# Shaping a minibinder against a putative pre-16S rRNA nuclease

A proline on a strand marks this site on a putative pre-16S rRNA nuclease from Actinomycetota, offering a ring to pack against and a backbone carbonyl to hydrogen-bond with.

Target sequence: MADLGDELPTEGRLMSIDLGEVRVGISVSDPGQVLASPAETLHVPRGQDGPLTDALVNAANRHEAAGLVVGYPRSLEGREGKAARHARNIADRLRERTGLPVLLADERFTTVEAERVLLDADVSRADRKDAVDRVAASVILQSVLESQRRRRTGSTGE

Starting binder, 65 residues in three helices: DDDDEAFAAFIANMTPDDIIVNMAYARMMIRRYRRDDDGGESERMIRLLIRRYMMLARALRRRRQ

All structures here are predicted, and the binding outcomes are computed from them rather than measured. Each round makes substitutions in the binder and is judged against the best design so far.

## Round 1: L48H and L49M

If we introduce L48H and L49M, does predicted binding go down? Yes, it drops. Both helix 3 leucines rest against target L35. Methionine keeps that contact, but histidine only grazes target V34 and L35, so poorer hydrophobic packing may be responsible.

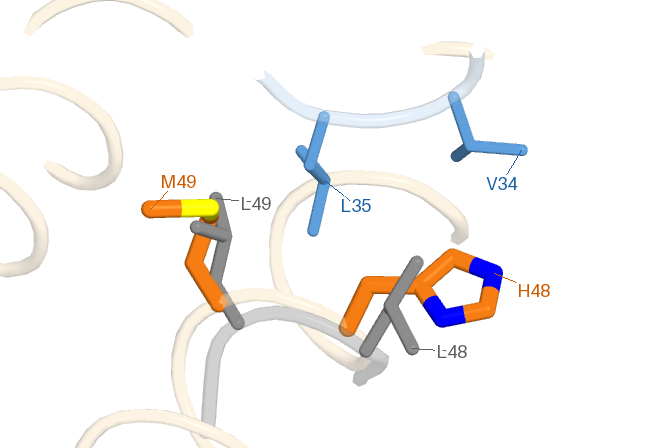
L48H and L49M beside target V34 and L35, with old side chains gray, new ones orange and target residues blue. Dashes in these pictures mark polar contacts in a single prediction; the text follows the consensus of the predictions, so the two can differ.

## Round 2: D17H and M45Q

Could D17H and M45Q boost binding? No, it likely stays level. On helix 2, histidine removes a like-charge pairing with target D127 but gives up a hydrogen bond to target S124. On helix 3, glutamine covers target V34 and L35 as methionine does.

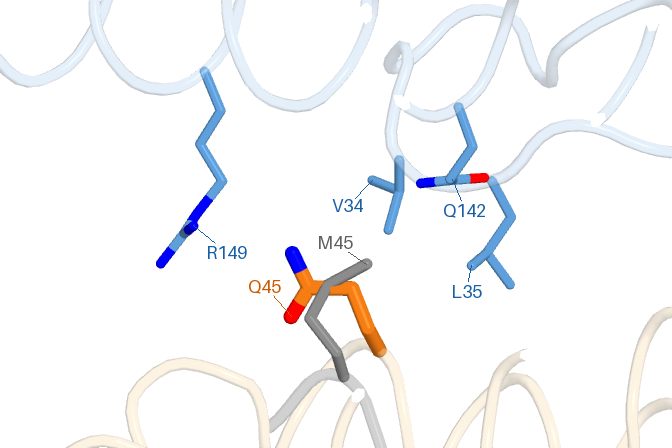
M45Q with target V34, L35, Q142 and R149.

## Round 3: Y25F and A57V

Good or bad for predicted binding: Y25F and A57V? Neither. Without its hydroxyl, the helix 2 ring loses a hydrogen bond to the backbone of target S138 but adds packing on target A36 and V139, perhaps an even trade. Binder position 57 makes no lasting contact either way.

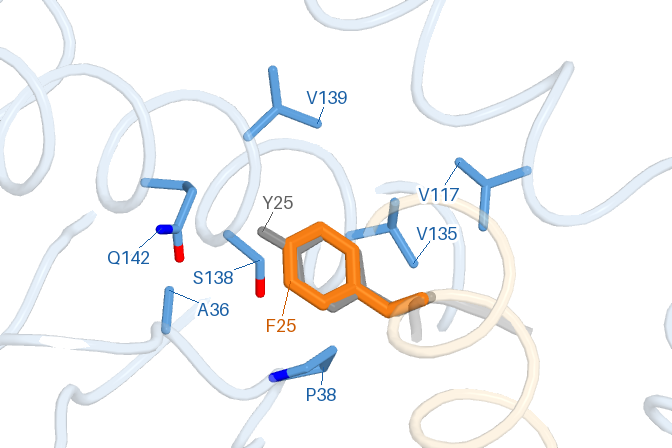
Y25F among target A36, P38, S138 and V139.

## Round 4: D18E and E41A

Does predicted binding fall with D18E and E41A? No, it holds steady. The binder loses the salt bridges from D18 to target R134 and from E41 to target R149, suggesting that neither is essential.

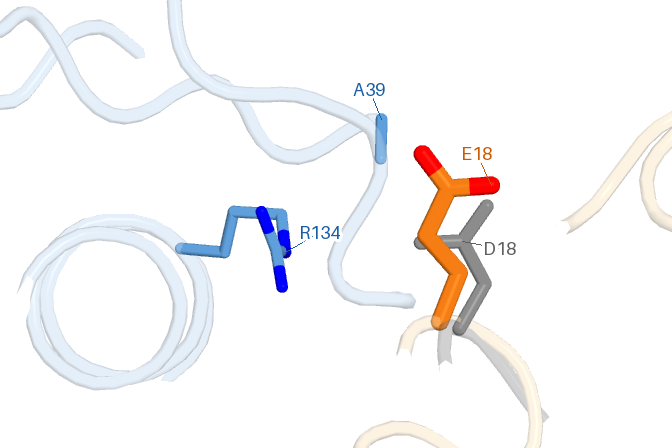
D18E near target A39 and R134.

## Round 5: N22K and R52L

Could N22K and R52L strengthen binding? No, they likely reduce it sharply. Binder N22 hydrogen-bonds to the backbone of the target's proline, P38, while binder R52 bonds to target S37 and lies against L35. The variant cannot be placed reliably, so its contacts offer no explanation.

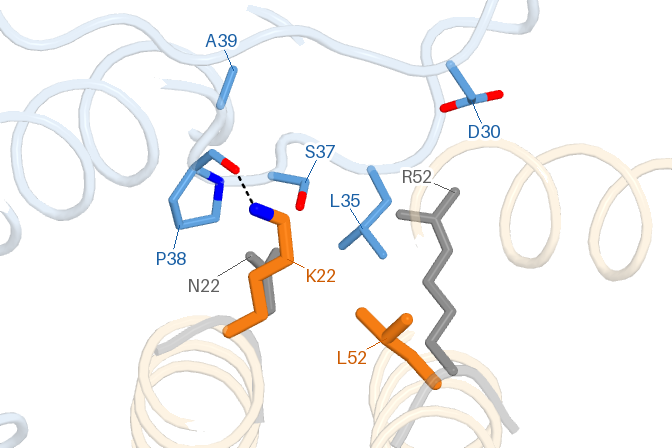
N22K and R52L with target L35, S37 and P38.

## Round 6: D17E and L49E

Are D17E and L49E good or bad for predicted binding? Neither. Binder E17 keeps a negative charge near target D127, and binder E49 still leans on target L35. Position 49 apparently does not require leucine.

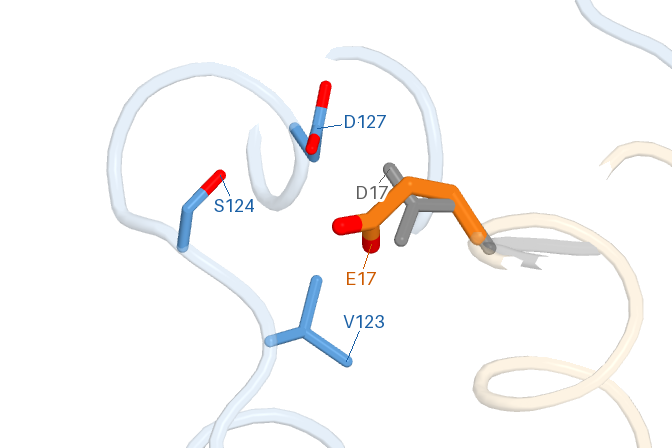
D17E beside target V123, S124 and D127.

## Round 7: D3N and R52L

If we make D3N and R52L, does predicted binding weaken? Yes, greatly. On helix 1, asparagine removes a like charge near target D30 and finds no steady partner. Binder L52 loses the bond to target S37 and scarcely reaches L35. R52L now features in two large drops, making it the likelier cause, though it is not tested alone.

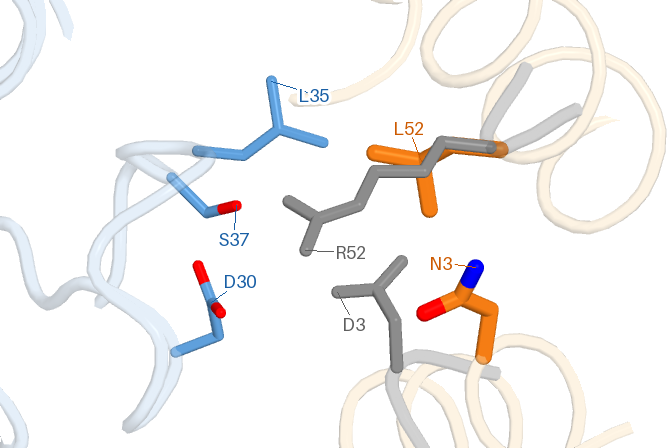
R52L and D3N with target D30, L35 and S37.

## Round 8: Y25F and M28Y

Could Y25F and M28Y raise affinity? Yes, they likely do. Binder F25 again spreads over target A36, P38, S138 and V139. Nearby on helix 2, Y28 keeps methionine's contact with target V117 and adds a hydrogen bond to target E113. Since Y25F brings no gain in round 3, the new tyrosine probably matters, alone or together with F25. Both substitutions carry forward, the first to do so.

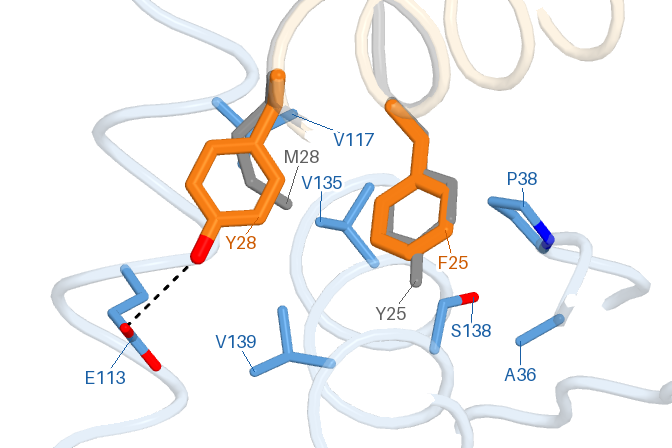
Y25F and M28Y among target P38, E113, V117, S138 and V139.

## Round 9: F10R and A24L

Good or bad for modelled binding: F10R and A24L? Neither. On helix 1, arginine keeps contact with target V28 and hydrogen-bonds to target S37 and the P38 backbone, but its approach to the positive target R13 may offset this. Binder L24 settles against target A121.

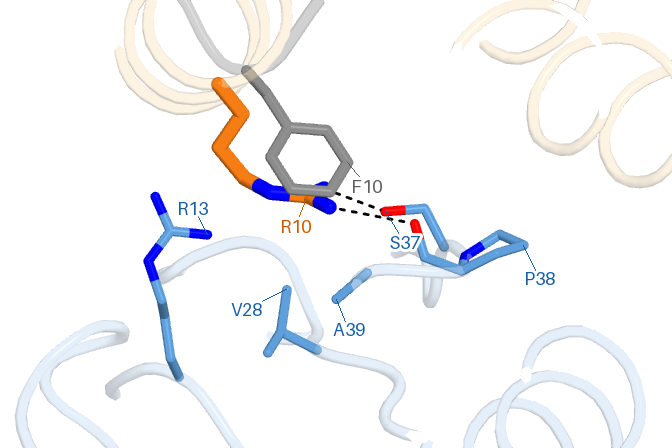
F10R with target R13, V28, S37 and P38.

## Round 10: L48Q and R64M

Do L48Q and R64M lower predicted binding? No, it holds. In the best design so far, L48 only brushes target V34 and L35, and glutamine packs against L35 despite its polar tip. Binder position 64 loses just a faint contact with target D122.

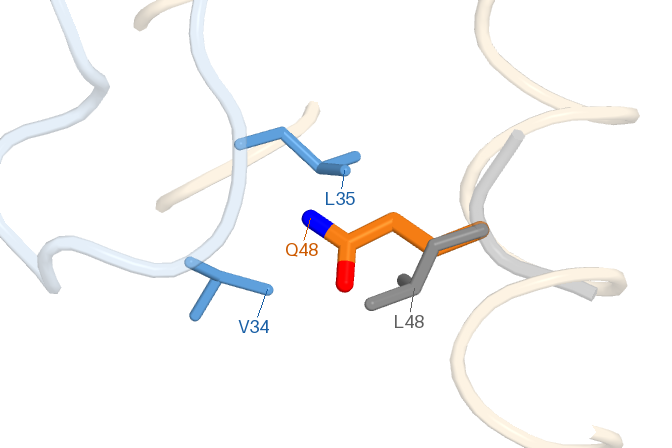
L48Q beside target V34 and L35.

## Round 11: I20E and N22W

Could I20E and N22W improve binding? No, a large loss is predicted. Binder I20 nestles against the target's A121–V123 loop, where glutamate gains a backbone hydrogen bond but faces the negative D122. Tryptophan replaces the bond to target P38 with bulky packing, while binder F10 and R52 lose contacts. Repulsion, crowding or the missing bond could each contribute.

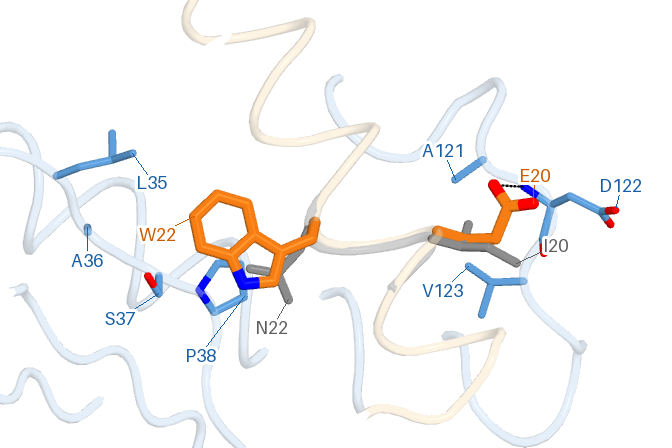
I20E and N22W with target L35–P38 and A121–V123.

## Round 12: F25V and Y33K

Are F25V and Y33K good or bad for predicted binding? Very bad. Valine touches target P38 and V135 but loses the ring's reach to A36, S138 and V139. On helix 2, lysine trades tyrosine's hydrogen bonds to target Q142 and E146 for a salt bridge with E146, close to the positive target R149. Either substitution could be costly.

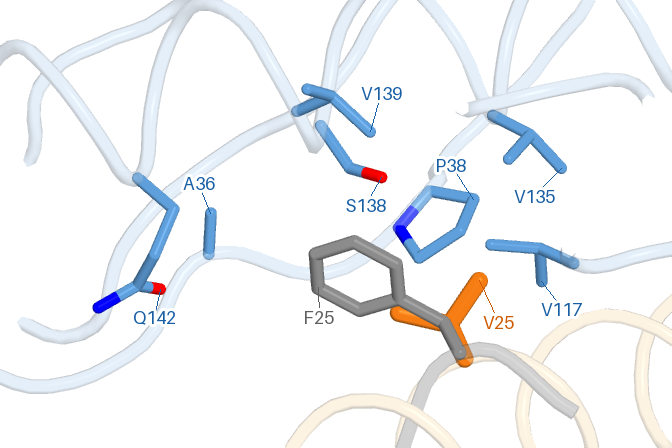
F25V among target A36, P38, V135, S138 and V139.

## Round 13: Y28L and R32N

If we introduce Y28L and R32N, does computed binding go down? Yes, it drops. Leucine still meets target V117 but cannot hydrogen-bond to target E113, and asparagine forfeits the salt bridge to target E146. That bridge also disappears without penalty in rounds 2 and 4, where binder R32 pairs with E113 instead. Having some polar grip on this acidic patch may be what counts.

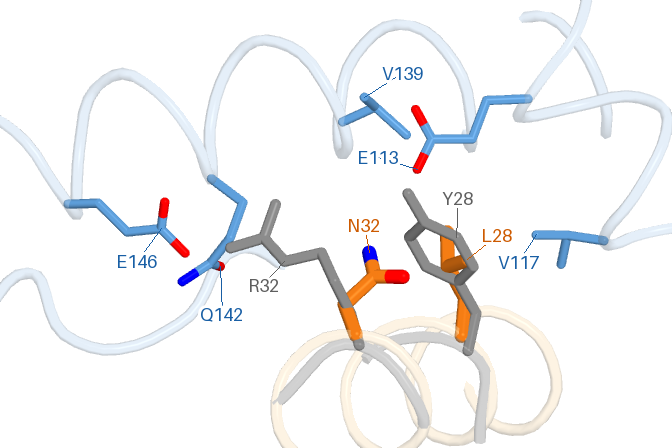
Y28L and R32N with target E113, V117 and E146.

## Round 14: N13G and E41Y

Could N13G and E41Y tighten binding? No, it likely stays level. Binder position 13 has no steady target partner before or after. On helix 3, tyrosine lies against target R149, replacing a salt bridge that already looks dispensable.

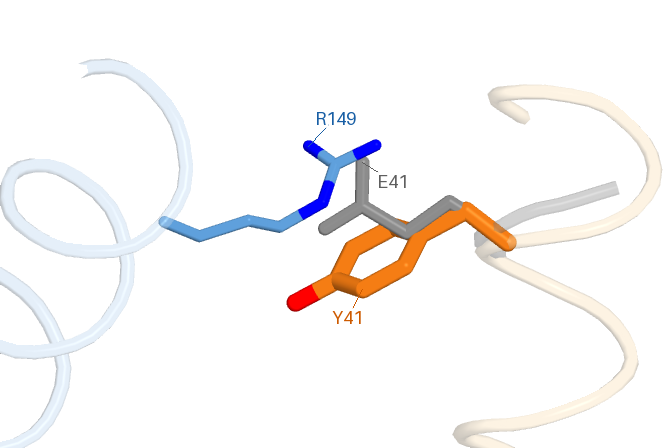
E41Y beside target R149.

## Round 15: F25E and Y28R

Good or bad for predicted binding: F25E and Y28R? Very bad. The two rings cover a largely nonpolar surface that includes target P38, V117 and V139. Burying charges there is plausibly expensive, but no dependable model of the complex emerges to confirm it.

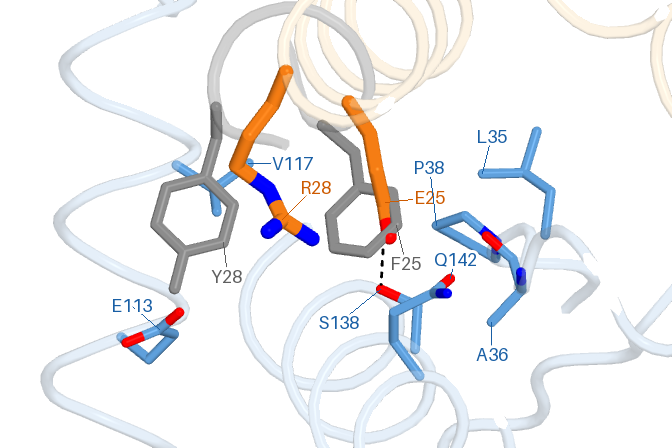
F25E and Y28R with target P38, E113, V117 and S138.

## Round 16: A24Y and R52Y

Does predicted binding decline with A24Y and R52Y? Yes, steeply. Where alanine hardly touches the target, binder Y24 presses on the target's A121–V123 loop and bonds to its backbone. Binder Y52 keeps target L35 but loses the bond to S37. Contacts of binder F10 and D17 also change, so the new rings may shift how the binder sits.

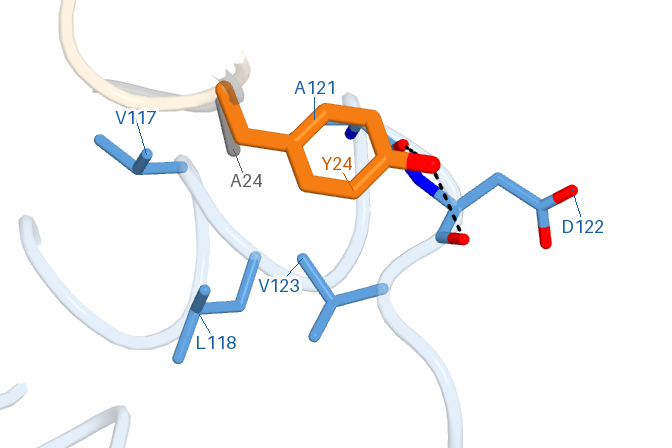
A24Y beside target A121, D122 and V123.

## Round 17: M29F and Y33S

Could M29F and Y33S boost affinity? No, they likely reduce it. Phenylalanine rests on target Q142 as methionine does, while the short serine loses tyrosine's hydrogen bonds to target Q142 and E146. Those missing bonds are the more plausible cause.

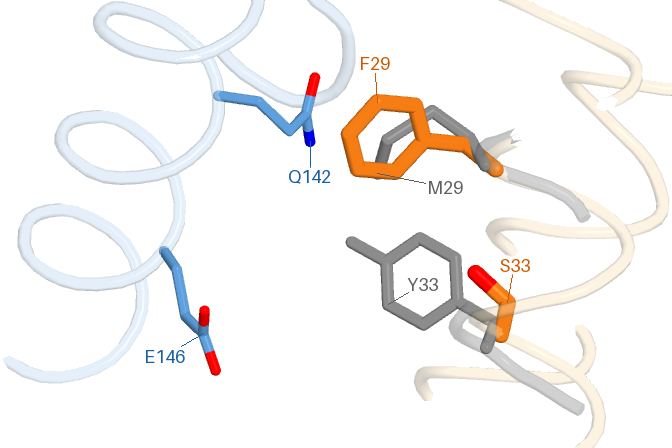
M29F and Y33S with target Q142 and E146.

## Round 18: D17V and M29Q

Good or bad for predicted binding: D17V and M29Q? Good. Valine gives up hydrogen bonds to target S124 but touches target D127 without charge repulsion. Glutamine preserves the packing on target Q142 and adds a hydrogen bond to it. Either may help, although removing the charge at position 17 brings no gain in round 2. Both substitutions are kept.

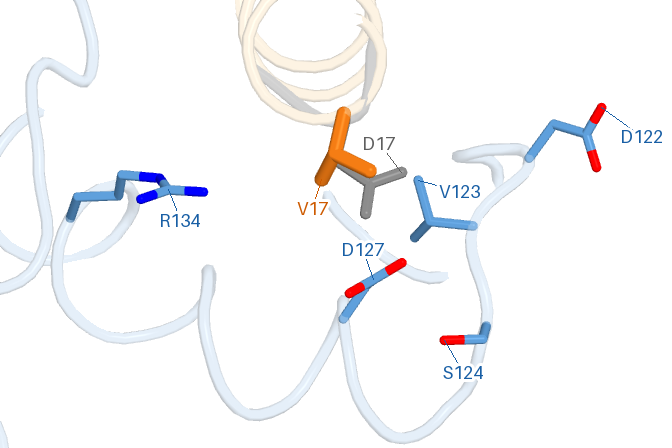
D17V near target V123, S124 and D127.

## The design with D17V, Y25F, M28Y and M29Q

The best design overall combines rounds 8 and 18. It is predicted to bind better than the starting binder, with a confidently modelled interface.

Final sequence: DDDDEAFAAFIANMTPVDIIVNMAFARYQIRRYRRDDDGGESERMIRLLIRRYMMLARALRRRRQ

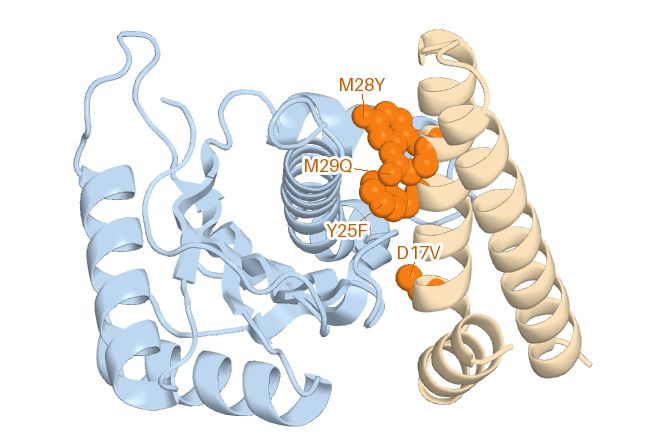
The final complex, with the target pale blue, the binder pale orange and side chains that differ from the start as orange spheres.

## What this target wants from a binder

The predictions favor an interface carried mainly by binder helix 2, although paired substitutions make each position's role an inference. They favor an aromatic ring at 25 over target P38, and a tyrosine at 28 that both covers target V117 and bonds to E113. Around these, they favor a hydrophobic residue at 20, a compact hydrogen-bond donor at 22 for the target's P38 backbone, and polar partners for target Q142 and E146, as binder Q29, R32 and Y33 provide. An uncharged residue suits position 17.

On helix 3, arginine is preferred at 52, as every variant replacing it fares far worse. Its bond to target S37 is absent from the final model, so that bond may not be the whole reason. Binder positions 10, 18, 41, 45, 48 and 49 each tolerate some change.

The predictions argue against small or charged residues at 25, long or bulky ones at 22, an acid facing target D122, and giving up the hydrogen bonds at 28 and 33.